# Designing a nanobody against a DUF721 protein

The nanobody covers a largely helical surface of its target, a DUF721 domain-containing protein from Flavobacteriales. Hydrophobic side chains lie there among polar groups and exposed backbone. All structures and outcomes described here are computational predictions about the interface, not measurements.

Target sequence: MGKRDSNMSSLEDSIKRLLKAYKLSDKMIEIDVVKAWPEVMGPLIASKTEEVFLKDSVLLVRLNSSALRQELSYGKPQIIKNMNLYLGHNHIKDVILK

Starting nanobody: QVQLVETGGGSVQAGDSLTLSCAASERSAFDYAIGWYRQVPGKEREPVAALNVVLGVTNYADSVEGRFTISRDNAKNTMYLRMSSLKPEDTAVYYCAAQQLLGGGSLYYYWGQGTQVTVSS

The two are predicted to dock like this:
């Protein structure tokens, strides 16, 4: 809850906008990473994926197939490489498959 | 320009087997990901089988798992879909596809022209 009231409030608003821009940038990176998963891994793996998110440069993926999770676990370094290649930046440092 | 050509389609009876082939004009077409899709008239094209070449992982649609096998012969620059225990529901036009991953968000898809598979009761 807040509104603009004065020049001192204007400086406070400017600081809040800068912080929001940093949070929005982090959120946009997560959105890009989440969107990249089905593109990089393909529609069949995507259809077996229940949840994808990025936290502290760790890509967390929940799969509805234990066999697929096991197969992908052997390829984590390559998944990281392919995802970062698609993204154009090294946003992902590790992958956790659940 | 990658070109993909499907062969091996035809009419068979339920329970029969059929193998589709997909030849690529360039070896690099099959370096990242390859797959088979099918389309029934009036419906969207759906994925059937995929091989992530780099990861060495195969995946199948639930409706064909255990009956279909995707494979690749690098020496012939060809991928295959071996279909067994065919059902009338498998009747469709089958397309092979290849995907190339380039950096910076660039994915390129290549499609064949399709081959008809018809399965009679």
């Amino acid at each position: 809850m807040g509104k603009r009231d004065s020049n001192m409030s204007s400086l406070e608003d400017s600081i809040k906008r800068l912080l929001k821009a940093y949070k929005l940038s982090d959120k946009m990176i997560e959105i890009d990473v989440v969107k990249a998963w089905p593109e990089v891994m393909g529609p069949l793996i995507a259809s077996k994926t229940e949840e994808v998110f990025l936290k502290d440069s760790v890509l967390l993926v929940r799969l509805n197939s234990s066999a697929l999770r096991q197969e992908l676990s052997y390829g984590k370094p390559q998944i990281i490489k392919n995802m970062n290649l698609y993204l154009g930046h090294n946003h992902i440092k590790d992958v956790i498959l659940k | 320009q990658v070109q993909l050509v499907e062969t091996g389609g035809g009419s068979v009876q339920a329970g029969d087997s059929l193998t589709l082939s997909c030849a690529a004009s360039e070896r690099s077409a099959f370096d990242y990901a390859i797959g088979w899709y099918r389309q029934v008239p009036g419906k969207e094209r759906e994925p059937v089988a995929a091989l992530n070449v780099v990861l060495g992982v195969t995946n199948y649609a639930d409706s064909v798992e255990g009956r279909f096998t995707i494979s690749r012969d690098n020496a012939k620059n060809t991928m295959y879909l071996r279909m067994s225990s065919l059902k009338p529901e498998d009747t469709a036009v089958y397309y092979c596809a290849a995907q190339q991953l380039l950096g910076g968000g660039s994915l390129y898809y290549y499609w064949g022209q399709g081959t008809q598979v018809t399965v009679s009761s």

Residues are numbered sequentially along each chain, not by an antibody scheme. Every change is to the nanobody, whose binding loops are CDR1, CDR2 and CDR3. The starting sequence is the first running best.

1. The first design is Tyr32Val/Asn52Gln/Asn59Trp. In CDR1, Tyr32 hydrogen-bonds to the backbone of target Val40. In CDR2, Asn52 grazes that same valine and Asn59 rests on target Leu44. This variant is predicted to bind far less strongly than the start. It cannot be placed reliably on the target. Valine has no hydroxyl to keep the tyrosine's bond, but any of the three changes could be responsible.

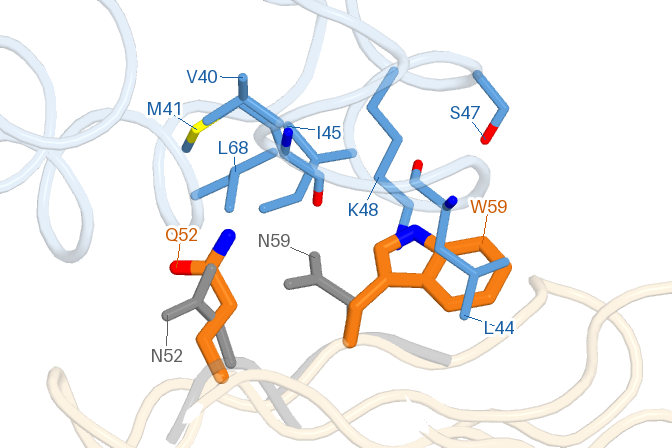
Asn59Trp and Asn52Gln are overlaid on the earlier pose, with old side chains gray, new ones orange and target residues, including Val40, Leu44 and Lys48, blue. Dashes in these pictures mark polar contacts in a single prediction; the text follows the consensus of the predictions, so the two can differ.

2. Tyr32Trp/Leu101Arg/Leu107His replaces the same tyrosine and two CDR3 leucines. Leu101 lies against target Asn82, Leu85 and Tyr86, and Leu107 against target Glu39 and Tyr86. With these changes, predicted binding gets much worse. No dependable complex emerges. Polar replacements may suit this partly hydrophobic patch poorly, although their effect cannot be separated from the tryptophan's.

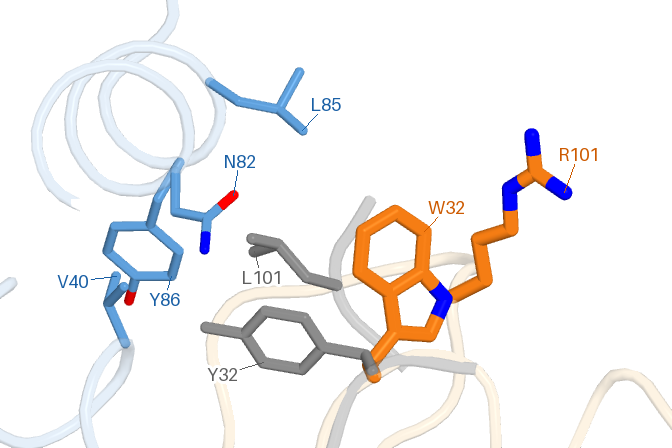
Leu101Arg and Tyr32Trp are overlaid on the earlier pose beside target Val40, Asn82, Leu85 and Tyr86.

3. Val57Lys changes a CDR2 residue in light contact with target Leu68, Glu71 and Leu72. This binder is expected to hold the target far less avidly than the running best. Its position on the target is uncertain. A long, charged side chain beside two leucines plausibly costs more than any attraction to the glutamate repays.

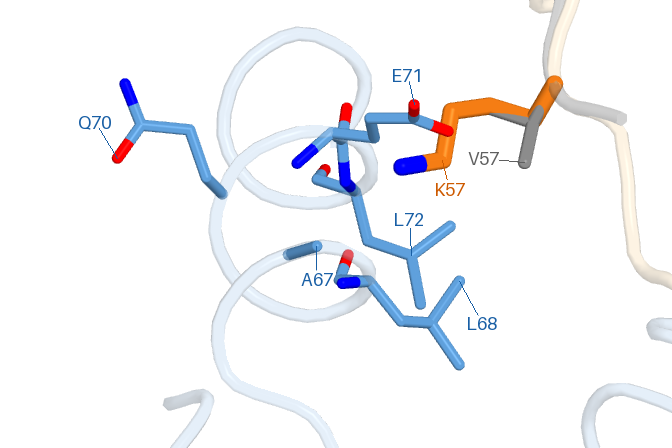
Val57Lys is overlaid on the earlier pose near target Leu68, Glu71 and Leu72.

4. Leu101Phe/Gly105Tyr alters the leucine beside target Asn82, Leu85 and Tyr86, and a CDR3 glycine whose backbone hydrogen-bonds to that of target Tyr86. The pair is predicted to compromise affinity severely. The model gives no trustworthy contacts, but two added rings may crowd a loop that runs close to the helix.

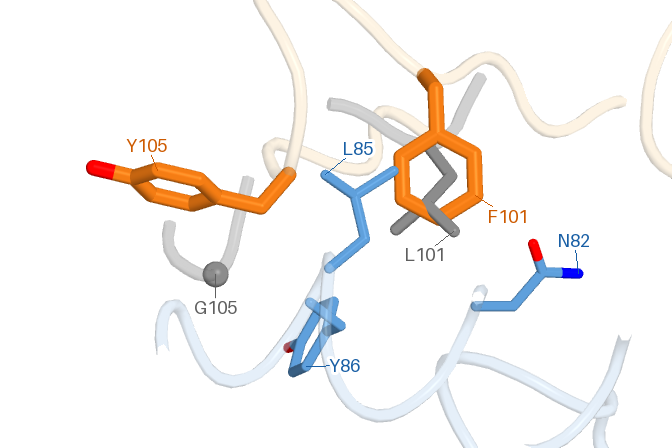
Leu101Phe and Gly105Tyr are shown with target Asn82, Leu85 and Tyr86.

5. Val54Ile/Gly105Ser changes a CDR2 valine touching target Gln78, along with the glycine bonded to target Tyr86. The variant is predicted to bind much less strongly. Its binding geometry is unresolved. Both designs that replace Gly105 fare badly, hinting that the loop needs glycine's small size or backbone freedom, though neither tests it alone.

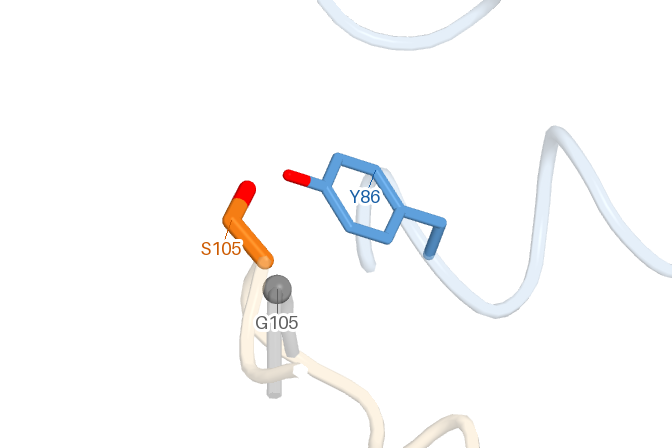
Gly105Ser is shown beside target Tyr86.

6. Gly103Met/Gly104Ile adds side chains to two CDR3 glycines. Gly103 brushes target Leu85, while Gly104 shares a backbone hydrogen bond with it. Here, modelled binding gets worse. No reliable placement is found. Isoleucine's branch close to the backbone might strain the loop, or the methionine might not fit.

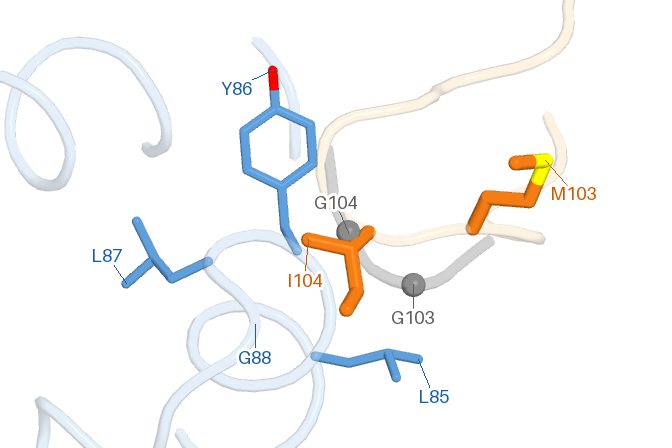
Gly104Ile and Gly103Met appear with target Leu85, Tyr86, Leu87 and Gly88.

7. Ala50Phe/Asn59Trp enlarges two CDR2 neighbours of target Leu44, which Ala50 only skims and Asn59 meets more fully. The binder is expected to engage the target far less avidly than the running best. The complex is too uncertain to read, but overcrowding is a reasonable guess. Trp59 also appears in design 1, again with other changes, so it remains only a suspect.

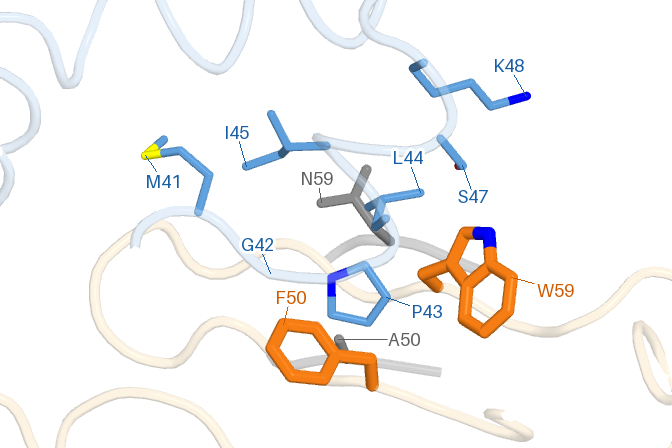
Asn59Trp and Ala50Phe appear near target Pro43, Leu44, Ile45 and Lys48.

8. Asn52Phe/Gly104Lys replaces the asparagine at the edge of target Val40 and the glycine bonded to target Leu85. The pair is predicted to boost affinity, and this design becomes the running best. Phe52 settles against target Met41 and Ile45. Lys104 keeps the backbone bond, so glycine is not essential there, and reaches target Leu87 and Gly88. Binder Tyr32 also gains contact with target Asn82. Covering more nonpolar surface probably helps, though each change's share is unknown.

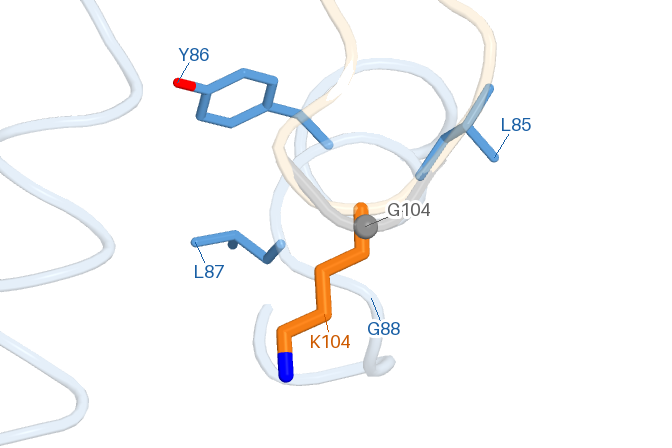
Gly104Lys is shown with target Leu85, Tyr86, Leu87 and Gly88.

9. Leu107Phe alters the CDR3 leucine lying against target Glu39 and Tyr86. The variant is computed to bind far less strongly than design 8. It has no well-defined bound arrangement. Because the side chain stays hydrophobic, the ring's size or rigid shape is the likelier problem.

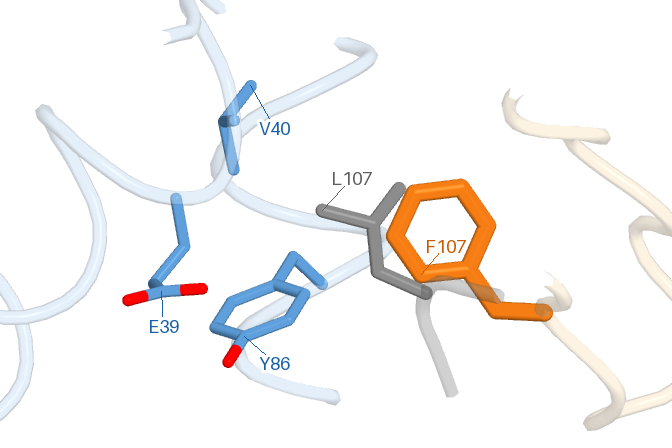
Leu107Phe is overlaid on the earlier pose beside target Glu39, Val40 and Tyr86.

10. Gln99Phe replaces a CDR3 glutamine that hydrogen-bonds to the backbone of target Glu39 in the starting design but only grazes that residue in the running best. With this change, predicted binding gets much worse. The model cannot settle on a complex. So faint a contact does not explain the loss, and the ring may instead disturb the loop's shape.

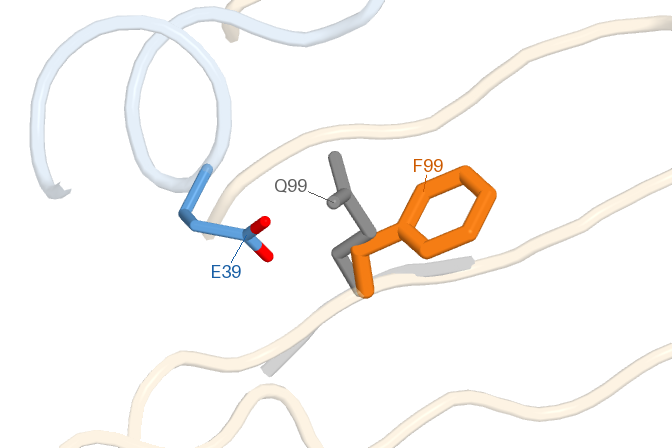
Gln99Phe is overlaid on the earlier pose next to target Glu39.

11. Val54Asp/Ser106Gly/Leu107Val spans two loops. Val54 touches target Gln78, Ser106 skims target Tyr86, and Leu107 meets target Glu39 and Tyr86. This binder is expected to hold the target more avidly than the running best, and all three changes carry forward. Asp54 stays against target Gln78 and adds a hydrogen bond to target Asn82. Gly106 remains marginal, while Val107 keeps only the tyrosine contact. A carboxylate suits the target's amide side chains, which may explain the gain, but the CDR3 changes could contribute too.

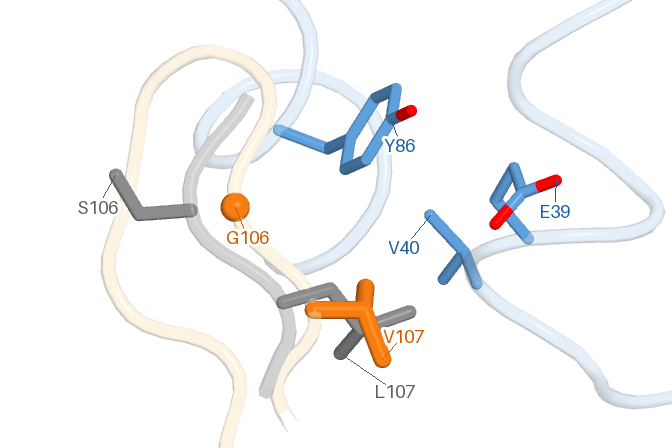
Leu107Val and Ser106Gly are shown with target Glu39, Val40 and Tyr86.

12. Phe52Trp enlarges the ring resting on target Met41 and Ile45. The change is predicted to compromise affinity relative to design 11. Tryptophan keeps both contacts and adds target Val40 and Gly42, while binder Asp62 gains a salt bridge to target Lys48. However, binder Tyr37 loses contact with target Pro43, and binder Tyr60 loses its backbone hydrogen bond to target Lys48. The larger ring may shift the nanobody at the framework's expense.

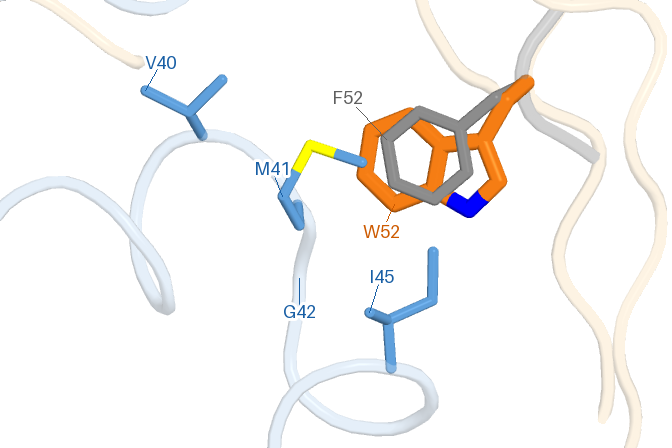
Phe52Trp appears with target Val40, Met41, Gly42 and Ile45.

13. Asp54His replaces the aspartate that touches target Gln78 and hydrogen-bonds to target Asn82. The variant is predicted to bind less strongly. Histidine keeps the contact but loses the bond. Elsewhere, binder Lys104 gains a backbone bond to target Tyr86, and binder Val107 reaches target Glu39. These apparently fail to compensate, supporting a role for the aspartate's hydrogen bond.

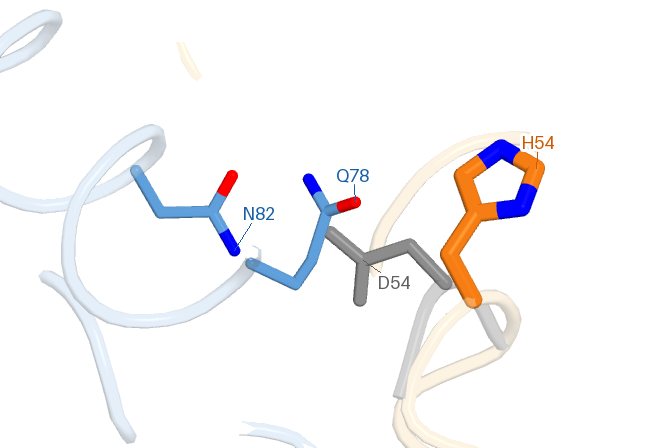
Asp54His is shown beside target Gln78 and Asn82.

14. Asn59Val changes the CDR2 asparagine resting on target Leu44. Here, computed binding gets better, giving a new running best. Valine contacts target Leu44, Ile45 and Lys48, and binder Asp62 forms a salt bridge with that lysine. A compact hydrophobic side chain probably matches this aliphatic surface better than a polar amide does, without the bulk of the tryptophan tried earlier.

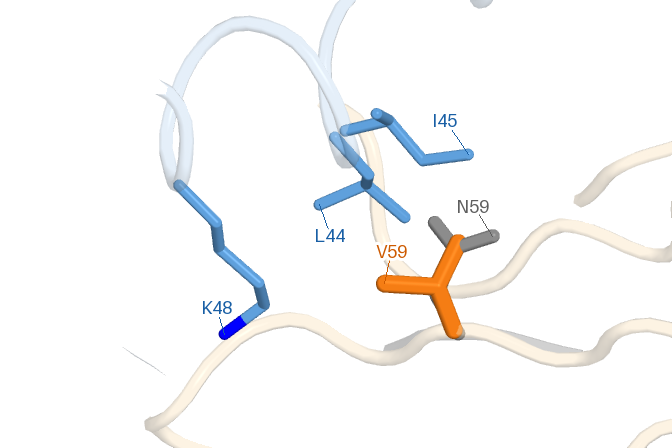
Asn59Val appears with target Leu44, Ile45 and Lys48.

15. Val107Ser/Tyr109Ser changes two CDR3 residues, the valine against target Tyr86 and a tyrosine brushing target Gly42 and Pro43. The pair is expected to leave affinity about the same, and design 14 remains the running best. Neither serine holds a steady contact. Binder Tyr60 loses its bond to target Lys48, and binder Leu101 parts from target Tyr86. New backbone hydrogen bonds from binder Lys104 and Gly105 to target Tyr86 may offset these losses.

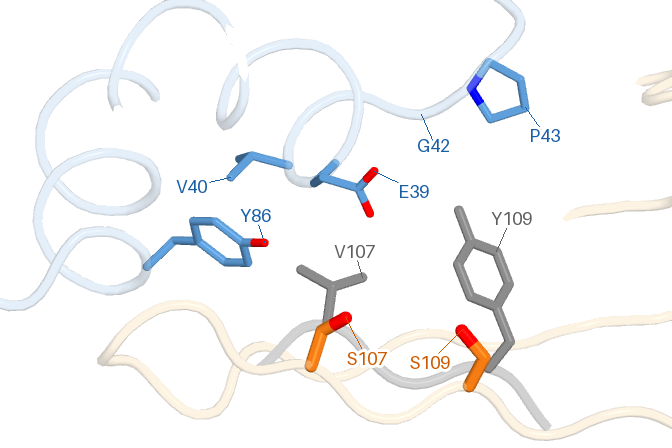
Val107Ser and Tyr109Ser are shown with target Glu39, Val40, Gly42, Pro43 and Tyr86.

16. Leu101Phe/Tyr109Gly replaces the leucine against target Asn82, Leu85 and Tyr86, and the tyrosine near target Gly42 and Pro43. The variant is predicted to bind less strongly than the running best. Neither new residue keeps a stable contact. Binder Tyr32 leaves target Asn82, and binder Lys104 loses its backbone bond to target Leu85. Phenylalanine may fit the leucine's site poorly, consistent with design 4, although Gly109 could also loosen the loop.

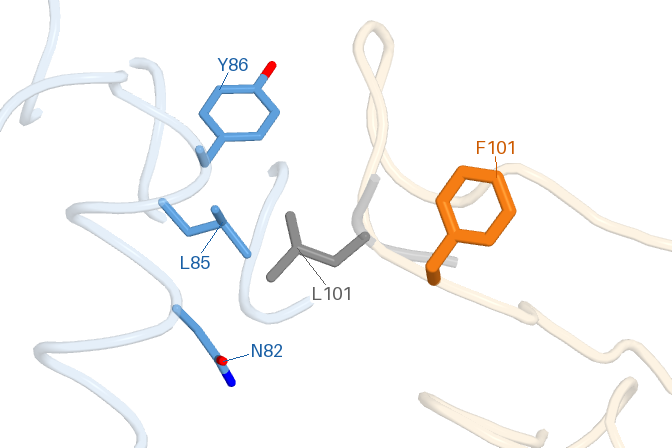
Leu101Phe appears beside target Asn82, Leu85 and Tyr86.

The best design overall is design 14, which carries Asn52Phe/Val54Asp/Asn59Val/Gly104Lys/Ser106Gly/Leu107Val. It is predicted to bind far better than the start, and its interface is modelled with confidence.

Final nanobody: QVQLVETGGGSVQAGDSLTLSCAASERSAFDYAIGWYRQVPGKEREPVAALFVDLGVTVYADSVEGRFTISRDNAKNTMYLRMSSLKPEDTAVYYCAAQQLLGKGGVYYYWGQGTQVTVSS

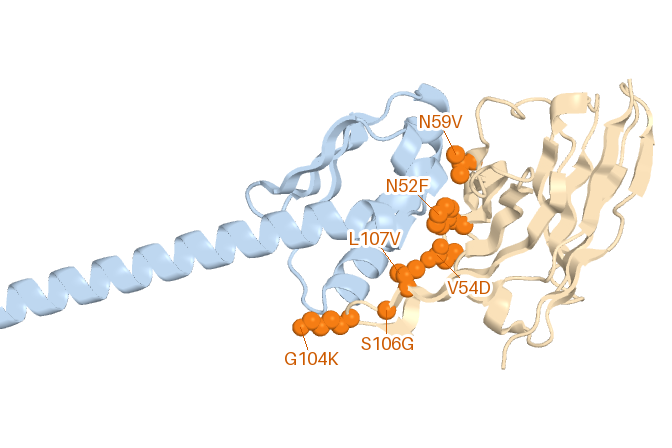
The whole final complex shows the target in pale blue, the binder in pale orange and the side chains that differ from the start as orange spheres.

Against this target, the predictions favor hydrophobic side chains of closely matched size. In CDR2, Phe52 covers target Met41 and Ile45, Val59 meets target Leu44, Ile45 and Lys48, and Leu55 and Val57 reach target Ile79 and Leu72, respectively. In CDR3, Leu101 lies against target Leu85 and Tyr86. Val107 also touches that tyrosine, though serine seems tolerated there alongside Ser109.

The favored polar contacts join the binder's Tyr32 to the backbone of target Val40, its Asp54 to target Gln78 and Asn82, and its framework Tyr60 and Asp62 to target Lys48. The backbone of binder Lys104 and Gly105 pairs with that of target Leu85 and Tyr86.

The predictions argue against lysine at binder position 57, histidine at 54, tryptophan at 52 and phenylalanine at 99 or 107. Less directly, since the evidence comes from combined changes, they favor keeping Tyr32, Leu101 and Gly105 and avoiding large rings at 50 and 59.